Side-chain edits in an antibody Fv modelled against 6-carboxy-5,6,7,8-tetrahydropterin synthase

The target, 6-carboxy-5,6,7,8-tetrahydropterin synthase from Weissella, possibly one domain of it, had the sequence: MEARYRLKFYINAYHFIRWQGHDGAVHPHTWEIVSDFSCLTDEEVPFTDYEKKIGTFLAQYDGQVLNDVPPFDQINPTVENFATEIFQRLRVHPELIGAHVMLEKLEVSEGPTRSYILMNID

The starting Fv, numbered sequentially along each chain, was: VH: EVKLLESGGGLVQPGGSQKLSCAASGFDFKDYRASWVRQAPGKGLEWIGEIGVLSITINYTPSLKDKFIISRDNAKNTLYLQMSKVRSEDTALYYCARRKDSSFDYWGQGTTLTVSS VL: DIVMTQAAFSNPVTLGTSASISCRSSKSVQYSNRYQYLYWYLQKPGQSPQLLIYQASNRASGVPDRFSSSGSGTDFTLRISRVEAEDVGVYYCAQGLEPPYTFGGGTKLEIK

Predicted complex (target, then binder):
């Protein structure tokens, strides 16, 4: 049996897609970020610490046009690229989530009907 | 052609208030973040603050946030800087700048504020 | 806040020779392993600043190839080969990683 903890986060952010030097229209989303994590030790469950750290990390995007937040000034902020960036940053930087937890799965949705899911398979 | 034109400078007494404007043309102003940057006589560039496209996120250099208010009117393609309780140290050339790809790619010519008793 | 440090003056240069201008940040301006959020601006006498270099090493449109920039993390150098009279001015480095977005104090380039 494998068990994980789940926390959900919501941010409001805008984006547009660049194509061949042409900028698409800026439009808003309420982004849902669902994180599944496991504790790496038998220590107490760090819900409050994890919630605060992830919330602080995500706050850089809230109220922004994603295209102006690193690295989306360099790559298009598609749901796929946004989810990938969040997942990779939180997986390789334990100071961002806590050294005693592991991010196992991330789901990012830009609307109620479509999401992109990344999972730890390593 | 991208253009930014600041106005509203001039002579102000210490303790007074002033509002600067920056008129944007040649691009879709509502889609860009915009900043105010100042340069005191003989000094370097100092970032004042920046406003997001929907006026939701506004960031300031911490020492300035109690004195300066940045706003925008996207219908008029105009950026504003409201200054209060100005001091002689606020004497400077004030630029507006467009932010694109995390750089300031276009700057206005600046407007001069002079604070003297 | 990320503090950007530059010397106030470069050594005066002879026309046609090379110049180097250094910039140091108090904290890395690198994002992940991929991007360097360091920018160079030139302010010619009596003019507004203009963008020269973005992302530490890329020349802005219209900037001659005699301008180049190198470095990573916290230490960056702008090089100007074959200095021309029109290159006179103050060179500012700046970081674009996180607010407050800060400038160096500027380095004045002078011709002998």
């Amino acid at each position: 049996m494998e068990a994980r903890y789940r926390l959900k986060f919501y941010i409001n952010a805008y984006h547009f897609i660049r194509w061949q030097g042409h900028d698409g229209a800026v439009h808003p989303h309420t982004w849902e970020i669902v994180s599944d994590f496991s504790c790496l030790t038998d220590e107490e469950v760090p819900f409050t610490d994890y919630e605060k750290k992830i919330g602080t990390f995500l706050a850089q995007y809230d109220g922004q046009v994603l295209n102006d937040v690193p690295p989306f000034d360099q790559i298009n902020p598609t749901v796929e690229n946004f989810a990938t960036e969040i997942f990779q940053r939180l997986r390789v930087h334990p100071e961002l989530i806590g050294a005693h937890v592991m991010l196992e799965k991330l789901e990012v949705s830009e609307g109620p009907t479509r999401s992109y899911i990344l999972m730890n398979i390593d | 052609e991208v253009k930014l034109l600041e106005s509203g400078g001039g002579l102000v007494q210490p303790g007074g208030s002033q509002k600067l404007s920056c008129a944007a043309s040649g691009f879709d102003f509502k889609d860009y973040r915009a900043s105010w940057v100042r340069q005191a006589p003989g000094k370097g560039l100092e970032w004042i603050g920046e406003i997001g496209v929907l006026s939701i996120t506004i960031n300031y250099t911490p020492s300035l946030k109690d004195k300066f208010i940045i706003s925008r009117d996207n219908a008029k393609n105009t950026l504003y800087l409201q200054m209060s309780k100005v001091r002689s140290e606020d004497t400077a050339l004030y630029y507006c700048a467009r932010r694109k790809d995390s750089s300031f790619d276009y700057w206005g010519q600046g407007t001069t504020l002079t604070v003297s008793s | 806040d990320i503090v950007m440090t530059q010397a106030a003056f470069s050594n005066p240069v002879t026309l046609g020779t090379s110049a180097s201008i250094s910039c140091r940040s108090s904290k890395s301006v690198q994002y992940s392993n991929r991007y360097q959020y360091l920018y160079w601006y030139l302010q010619k006498p009596g003019q507004s600043p203009q963008l020269l270099i973005y992302q530490a090493s890329n020349r802005a449109s219209g900037v001659p190839d005699r301008f180049s920039s190198s470095g990573s993390g916290t230490d960056f150098t702008l090089r100007i080969s074959r200095v021309e009279a029109e290159d006179v001015g103050v060179y500012y480095c700046a970081q674009g990683l996180e607010p407050p977005y800060t400038f160096g104090g500027g380095t004045k380039l002078e011709i002998k």

The site centred on the target's loops and short helices from Gln64 to Gln74, flanked by Tyr14 on a strand and Glu85 and Arg89 on a helix. Every structure and every effect on binding reported here came from computation, not experiment. Each candidate was compared with the parent, the best design up to that point.

The first candidate changed light-chain tyrosine 35 to tryptophan in CDR-L1, where the tyrosine lay against target Pro71 and Gln74. Scoring the edit suggested unchanged binding. The larger ring kept both contacts and reached Ile75, so either aromatic appeared to serve.

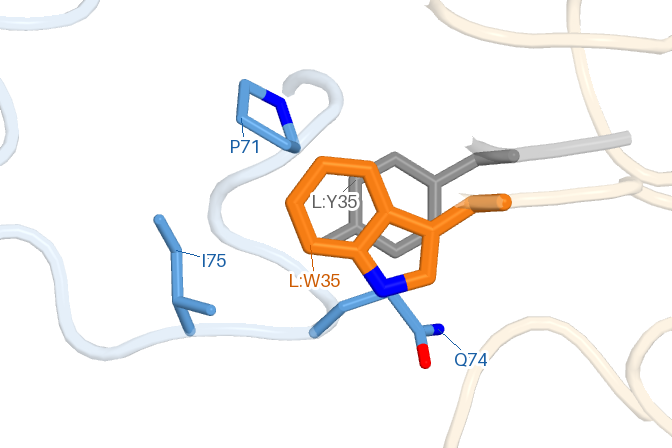
Light-chain tyrosine 35 (gray) to tryptophan (orange), with target Pro71, Gln74 and Ile75 (blue). Only one of the repeated predictions is pictured each time, with dashes for its possible hydrogen bonds; only those that persist from model to model count as bonds in the text.

Heavy-chain serine 102 to alanine removed a CDR-H3 hydroxyl from a residue hydrogen-bonded to target Asp73. The edit seemed highly unfavorable to predicted binding. No reliable pose emerged, leaving it only an inference that the hydroxyl helped anchor the loop.

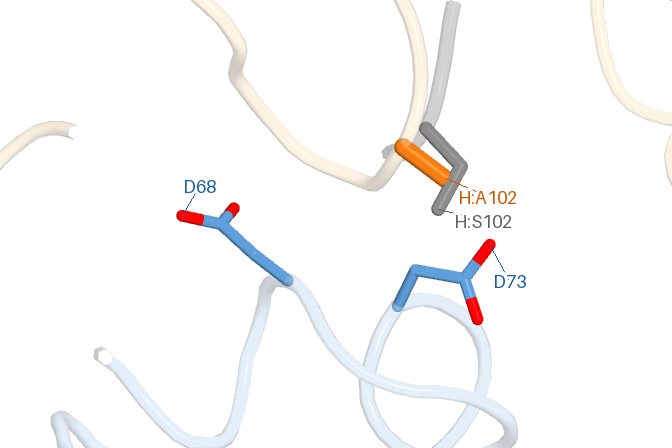
Heavy-chain serine 102 to alanine, with target Asp68 and Asp73.

Light-chain tyrosine 35 to asparagine replaced the ring on target Pro71 and Gln74 with a small amide. The computed effect on binding was strongly detrimental. The complex could not be modelled with confidence, but the tolerance of tryptophan suggested that this position needed a broad aromatic face.

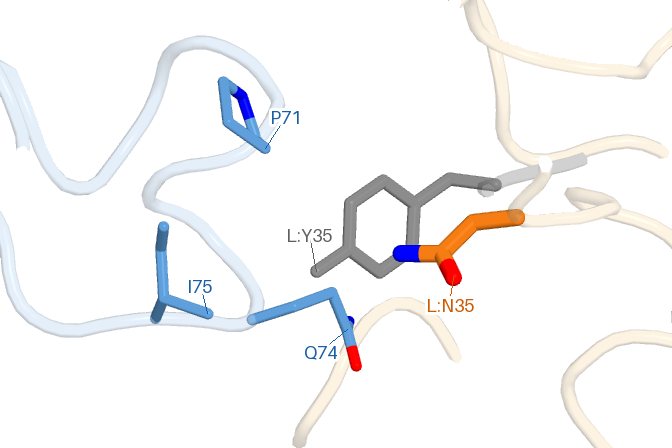
Light-chain tyrosine 35 to asparagine, with target Pro71, Gln74 and Ile75.

Heavy-chain aspartate 31 to asparagine altered a CDR-H1 residue with no stable target contact. The variant was predicted to perform better and became the parent. Asn31 hydrogen-bonded to target Asp23 and, through backbone, to Arg18. Removing a negative charge probably eased the approach to Asp23, although heavy-chain Asp28 now lay near that acid too.

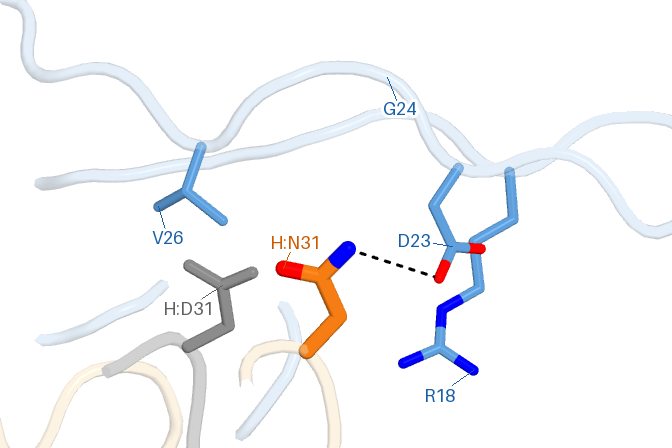
Heavy-chain aspartate 31 to asparagine, with target Arg18, Asp23, Gly24 and Val26.

Heavy-chain lysine 100 to aspartate reversed a CDR-H3 charge that had no consistent partner on the target. Scoring suggested much poorer binding. Asp100 formed a salt bridge with target Arg18, while light-chain Tyr31 and Arg34 lost their bonds to Arg89 and Glu85. The new charge may have disturbed the overall fit.

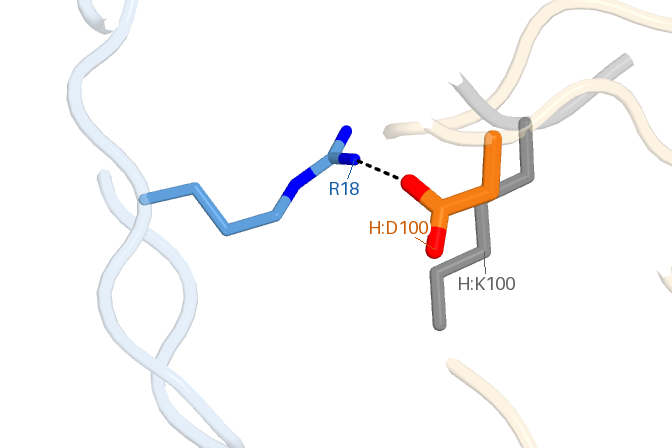
Heavy-chain lysine 100 to aspartate, with target Arg18.

The next candidate combined heavy-chain valine 53 to isoleucine in CDR-H2 with heavy-chain aspartate 101 to tryptophan in CDR-H3. The valine had touched target Phe16 and Val65, and the aspartate had made a backbone hydrogen bond to Gln74. The pair seemed favorable to predicted binding, and both edits were carried forward.

Ile53 added packing and a backbone hydrogen bond with target Asp68. Trp101 kept the bond to Gln74 and spread across Arg18 and Asp73 through Asn76. Greater buried surface was a plausible cause, but neither edit could be credited alone.

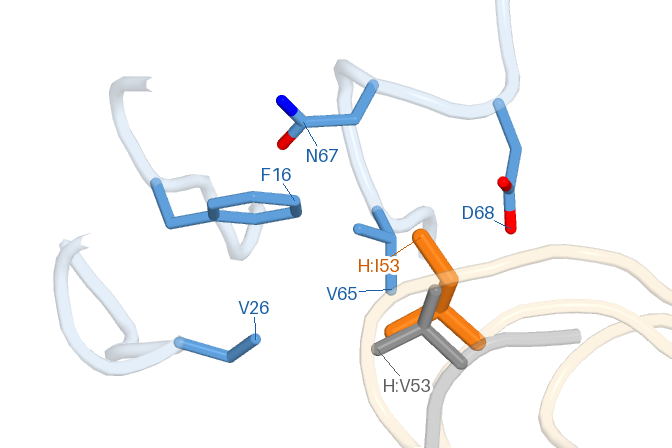
Heavy-chain valine 53 to isoleucine, with target Phe16, Val26, Val65, Asn67 and Asp68.

Light-chain tyrosine 35 to phenylalanine and tyrosine 37 to phenylalanine removed two CDR-L1 hydroxyls. Tyr35 had rested on target Pro71, Gln74 and Ile75, while Tyr37 touched Gln74 and hydrogen-bonded to Asp73. The modelled effect on binding was severely detrimental. Phe35 kept its contacts, whereas Phe37 lost Asp73 altogether. That lost bond was the likelier cause, though the edits were not separated.

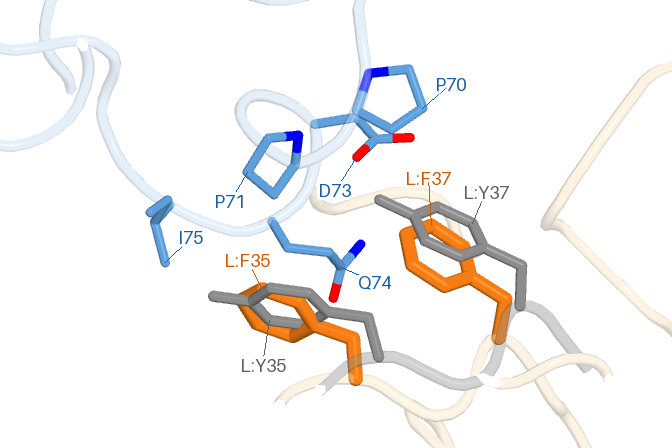
Light-chain tyrosines 35 and 37 to phenylalanine, with target Pro70, Pro71, Asp73, Gln74 and Ile75.

Heavy-chain isoleucine 53 to arginine placed a charge where the isoleucine met target Phe16, Val65 and Asp68. In the prediction, this variant performed far worse than the parent. Arg53 made a salt bridge with Asp68 but left Val65, and heavy-chain Asn31 lost contacts with Phe16, Arg18 and Asp23. The largely hydrophobic patch apparently suited a compact nonpolar residue.

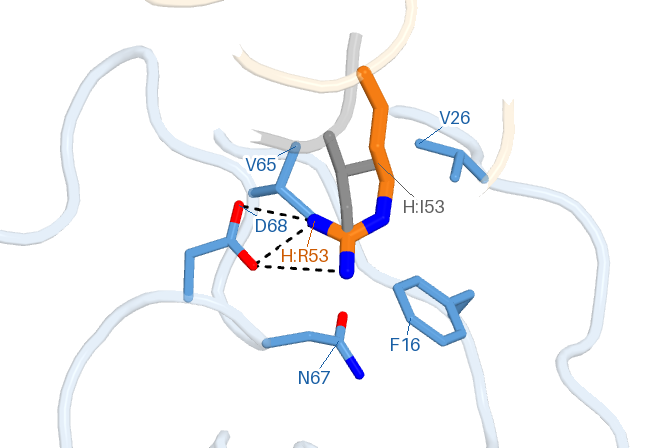
Heavy-chain isoleucine 53 to arginine, with target Phe16, Val26, Val65, Asn67 and Asp68.

Heavy-chain serine 102 to lysine replaced a residue that now shared a backbone hydrogen bond with target Asp73 and also bonded to Gln74. Scoring suggested far poorer binding. Lys102 lost both bonds and formed a salt bridge with Asp73, while heavy-chain Arg33 lost its own. The long side chain probably exchanged one ion pair for another at the cost of a close fit.

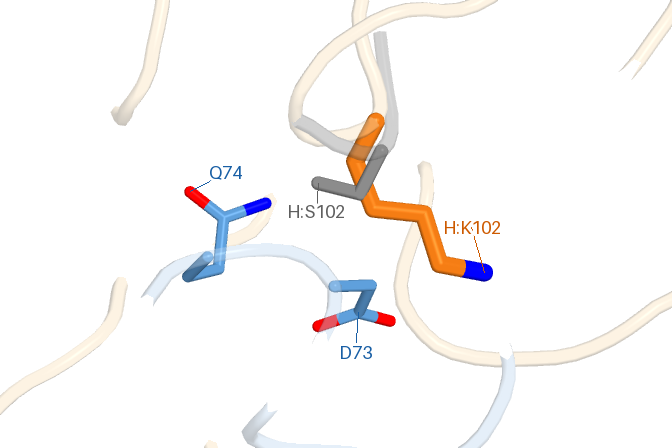
Heavy-chain serine 102 to lysine, with target Asp73 and Gln74.

Heavy-chain tryptophan 101 to asparagine removed the ring covering target Arg18 and Asp73 through Asn76. The edit seemed unfavorable to computed binding. Asn101 retained only the backbone bond to Gln74, and neighbouring Ser102 lost its hold on Asp73. The ring therefore appeared both to bury surface and to steady the loop.

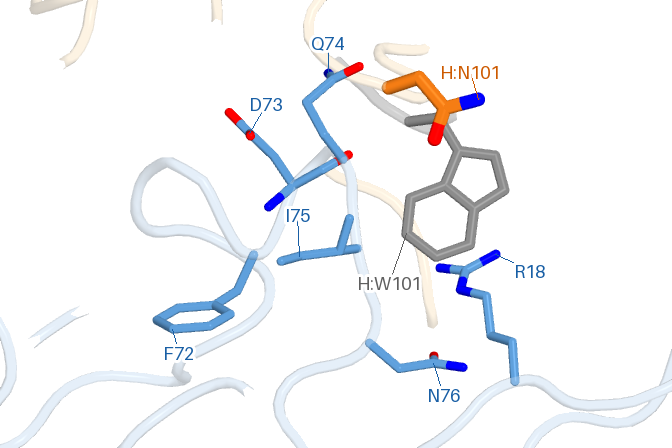
Heavy-chain tryptophan 101 to asparagine, with target Arg18, Phe72, Asp73, Gln74, Ile75 and Asn76.

Heavy-chain arginine 33 to glutamine neutralized a CDR-H1 residue that formed salt bridges with target Asp68 and Asp73. The predicted effect on binding was detrimental. Gln33 hydrogen-bonded to Asp68 and the backbone of Asn67, but these bonds presumably could not replace a positive charge between two acids.

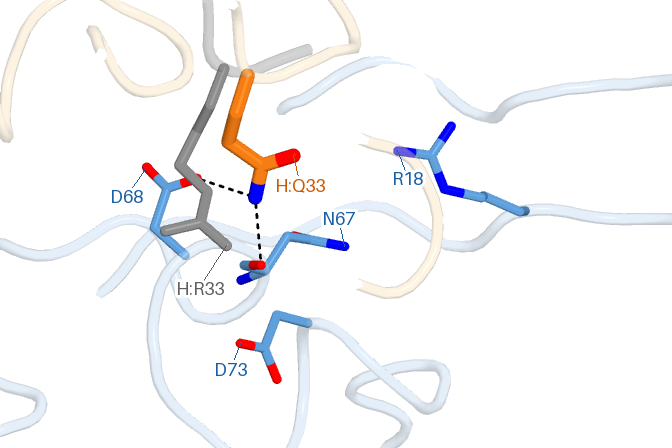
Heavy-chain arginine 33 to glutamine, with target Arg18, Asn67, Asp68 and Asp73.

Heavy-chain tyrosine 32 to phenylalanine edited a CDR-H1 ring that leaned on target Arg18 and hydrogen-bonded to it. In the model, the variant performed on par with the parent and was not retained. Phe32 kept the packing without the bond, implying that this hydroxyl contributed little.

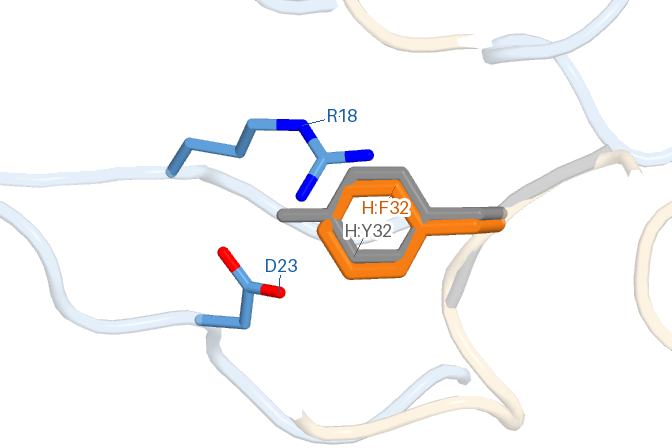
Heavy-chain tyrosine 32 to phenylalanine, with target Arg18 and Asp23.

Heavy-chain serine 102 to valine put a branched nonpolar group in place of the serine bonded to target Asp73 and Gln74. Scoring again suggested much poorer binding. Val102 touched both residues but hydrogen-bonded to neither. Together with alanine and lysine, it pointed to a need for both small size and a hydroxyl.

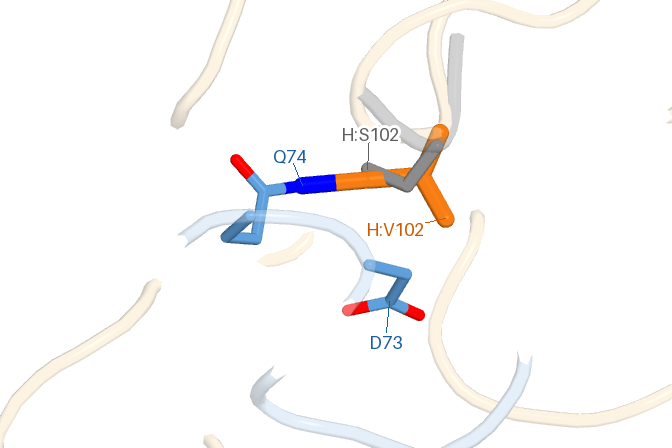
Heavy-chain serine 102 to valine, with target Asp73 and Gln74.

Heavy-chain threonine 57 to arginine replaced a CDR-H2 residue hydrogen-bonded to target Gln64. The edit seemed favorable to predicted binding, and this candidate became the parent. Arg57 only grazed Gln64, Asp68 and Val69, so direct contacts did not explain the gain. Longer-range attraction to Asp68 was one possibility.

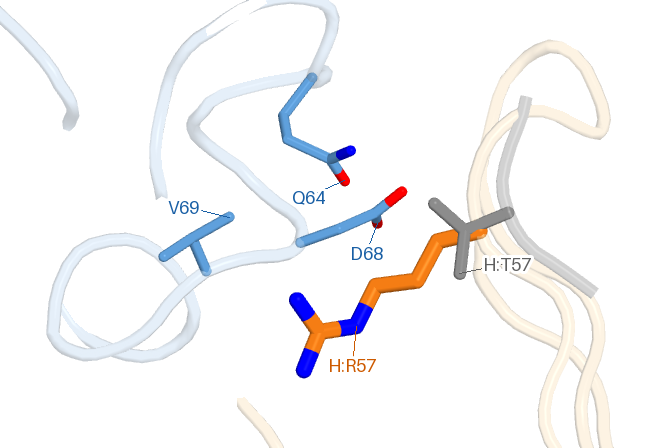
Heavy-chain threonine 57 to arginine, with target Gln64, Asp68 and Val69.

Heavy-chain lysine 100 to asparagine substituted an amide for the lysine, which still lacked a steady target contact. The computed effect on binding was neutral, and the lysine stayed. Asn100 hydrogen-bonded to target Arg18. This suggested that the earlier penalty with aspartate came from adding a negative charge more than from losing a positive one.

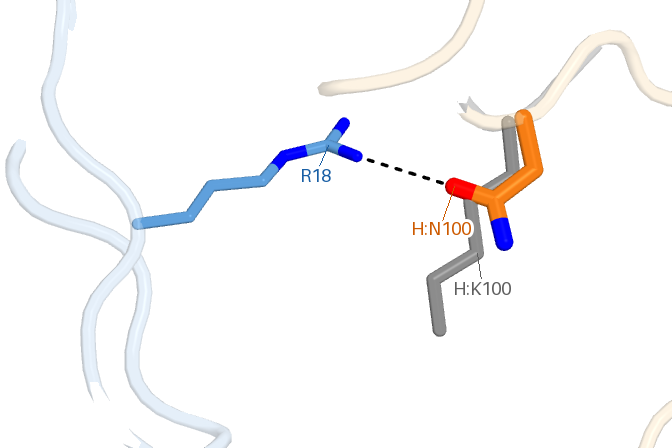
Heavy-chain lysine 100 to asparagine, with target Arg18.

Light-chain serine 32 to glycine removed a CDR-L1 side chain at a position hydrogen-bonded to target Arg89. The variant was predicted to perform about as well as the parent, which was kept. Gly32 made no lasting contact, and light-chain Arg34 lost its bonds to Glu85 and Gln88. These polar links at the edge of the site apparently counted for little.

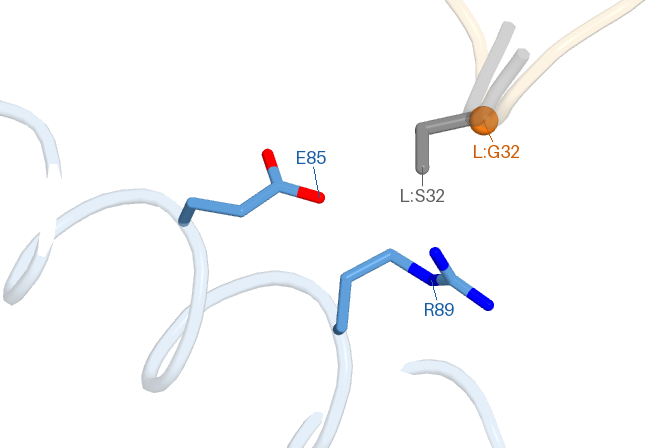
Light-chain serine 32 to glycine, with target Glu85 and Arg89.

The best design carried four heavy-chain edits: aspartate 31 to asparagine, valine 53 to isoleucine, threonine 57 to arginine and aspartate 101 to tryptophan. Its interface was modelled with confidence, and it was predicted to bind far better than the start. Its sequence was: VH: EVKLLESGGGLVQPGGSQKLSCAASGFDFKNYRASWVRQAPGKGLEWIGEIGILSIRINYTPSLKDKFIISRDNAKNTLYLQMSKVRSEDTALYYCARRKWSSFDYWGQGTTLTVSS VL: DIVMTQAAFSNPVTLGTSASISCRSSKSVQYSNRYQYLYWYLQKPGQSPQLLIYQASNRASGVPDRFSSSGSGTDFTLRISRVEAEDVGVYYCAQGLEPPYTFGGGTKLEIK

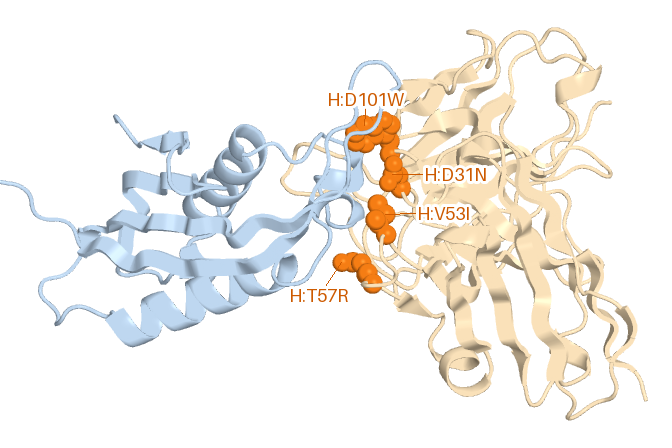
The final complex, with the target pale blue, the binder pale orange and side chains differing from the start as orange spheres.

The predictions favored a binder built around target Asp73 and Gln74, with a small hydroxyl at heavy-chain 102, a large aromatic at heavy-chain 101 and, probably, a tyrosine hydroxyl at light-chain 37. They favored arginine at heavy-chain 33 between Asp68 and Asp73, a compact hydrophobe at heavy-chain 53 on Phe16 and Val65, and an aromatic at light-chain 35 over Pro71. A neutral amide at heavy-chain 31 suited Asp23, and arginine at heavy-chain 57 helped for less clear reasons.

They disfavored acids at heavy-chain 31 and 100, long cations at heavy-chain 53 and 102, nonpolar replacements for Ser102, and small amides in place of the rings at heavy-chain 101 and light-chain 35. In these models, a new salt bridge did not pay when it came at the expense of existing contacts.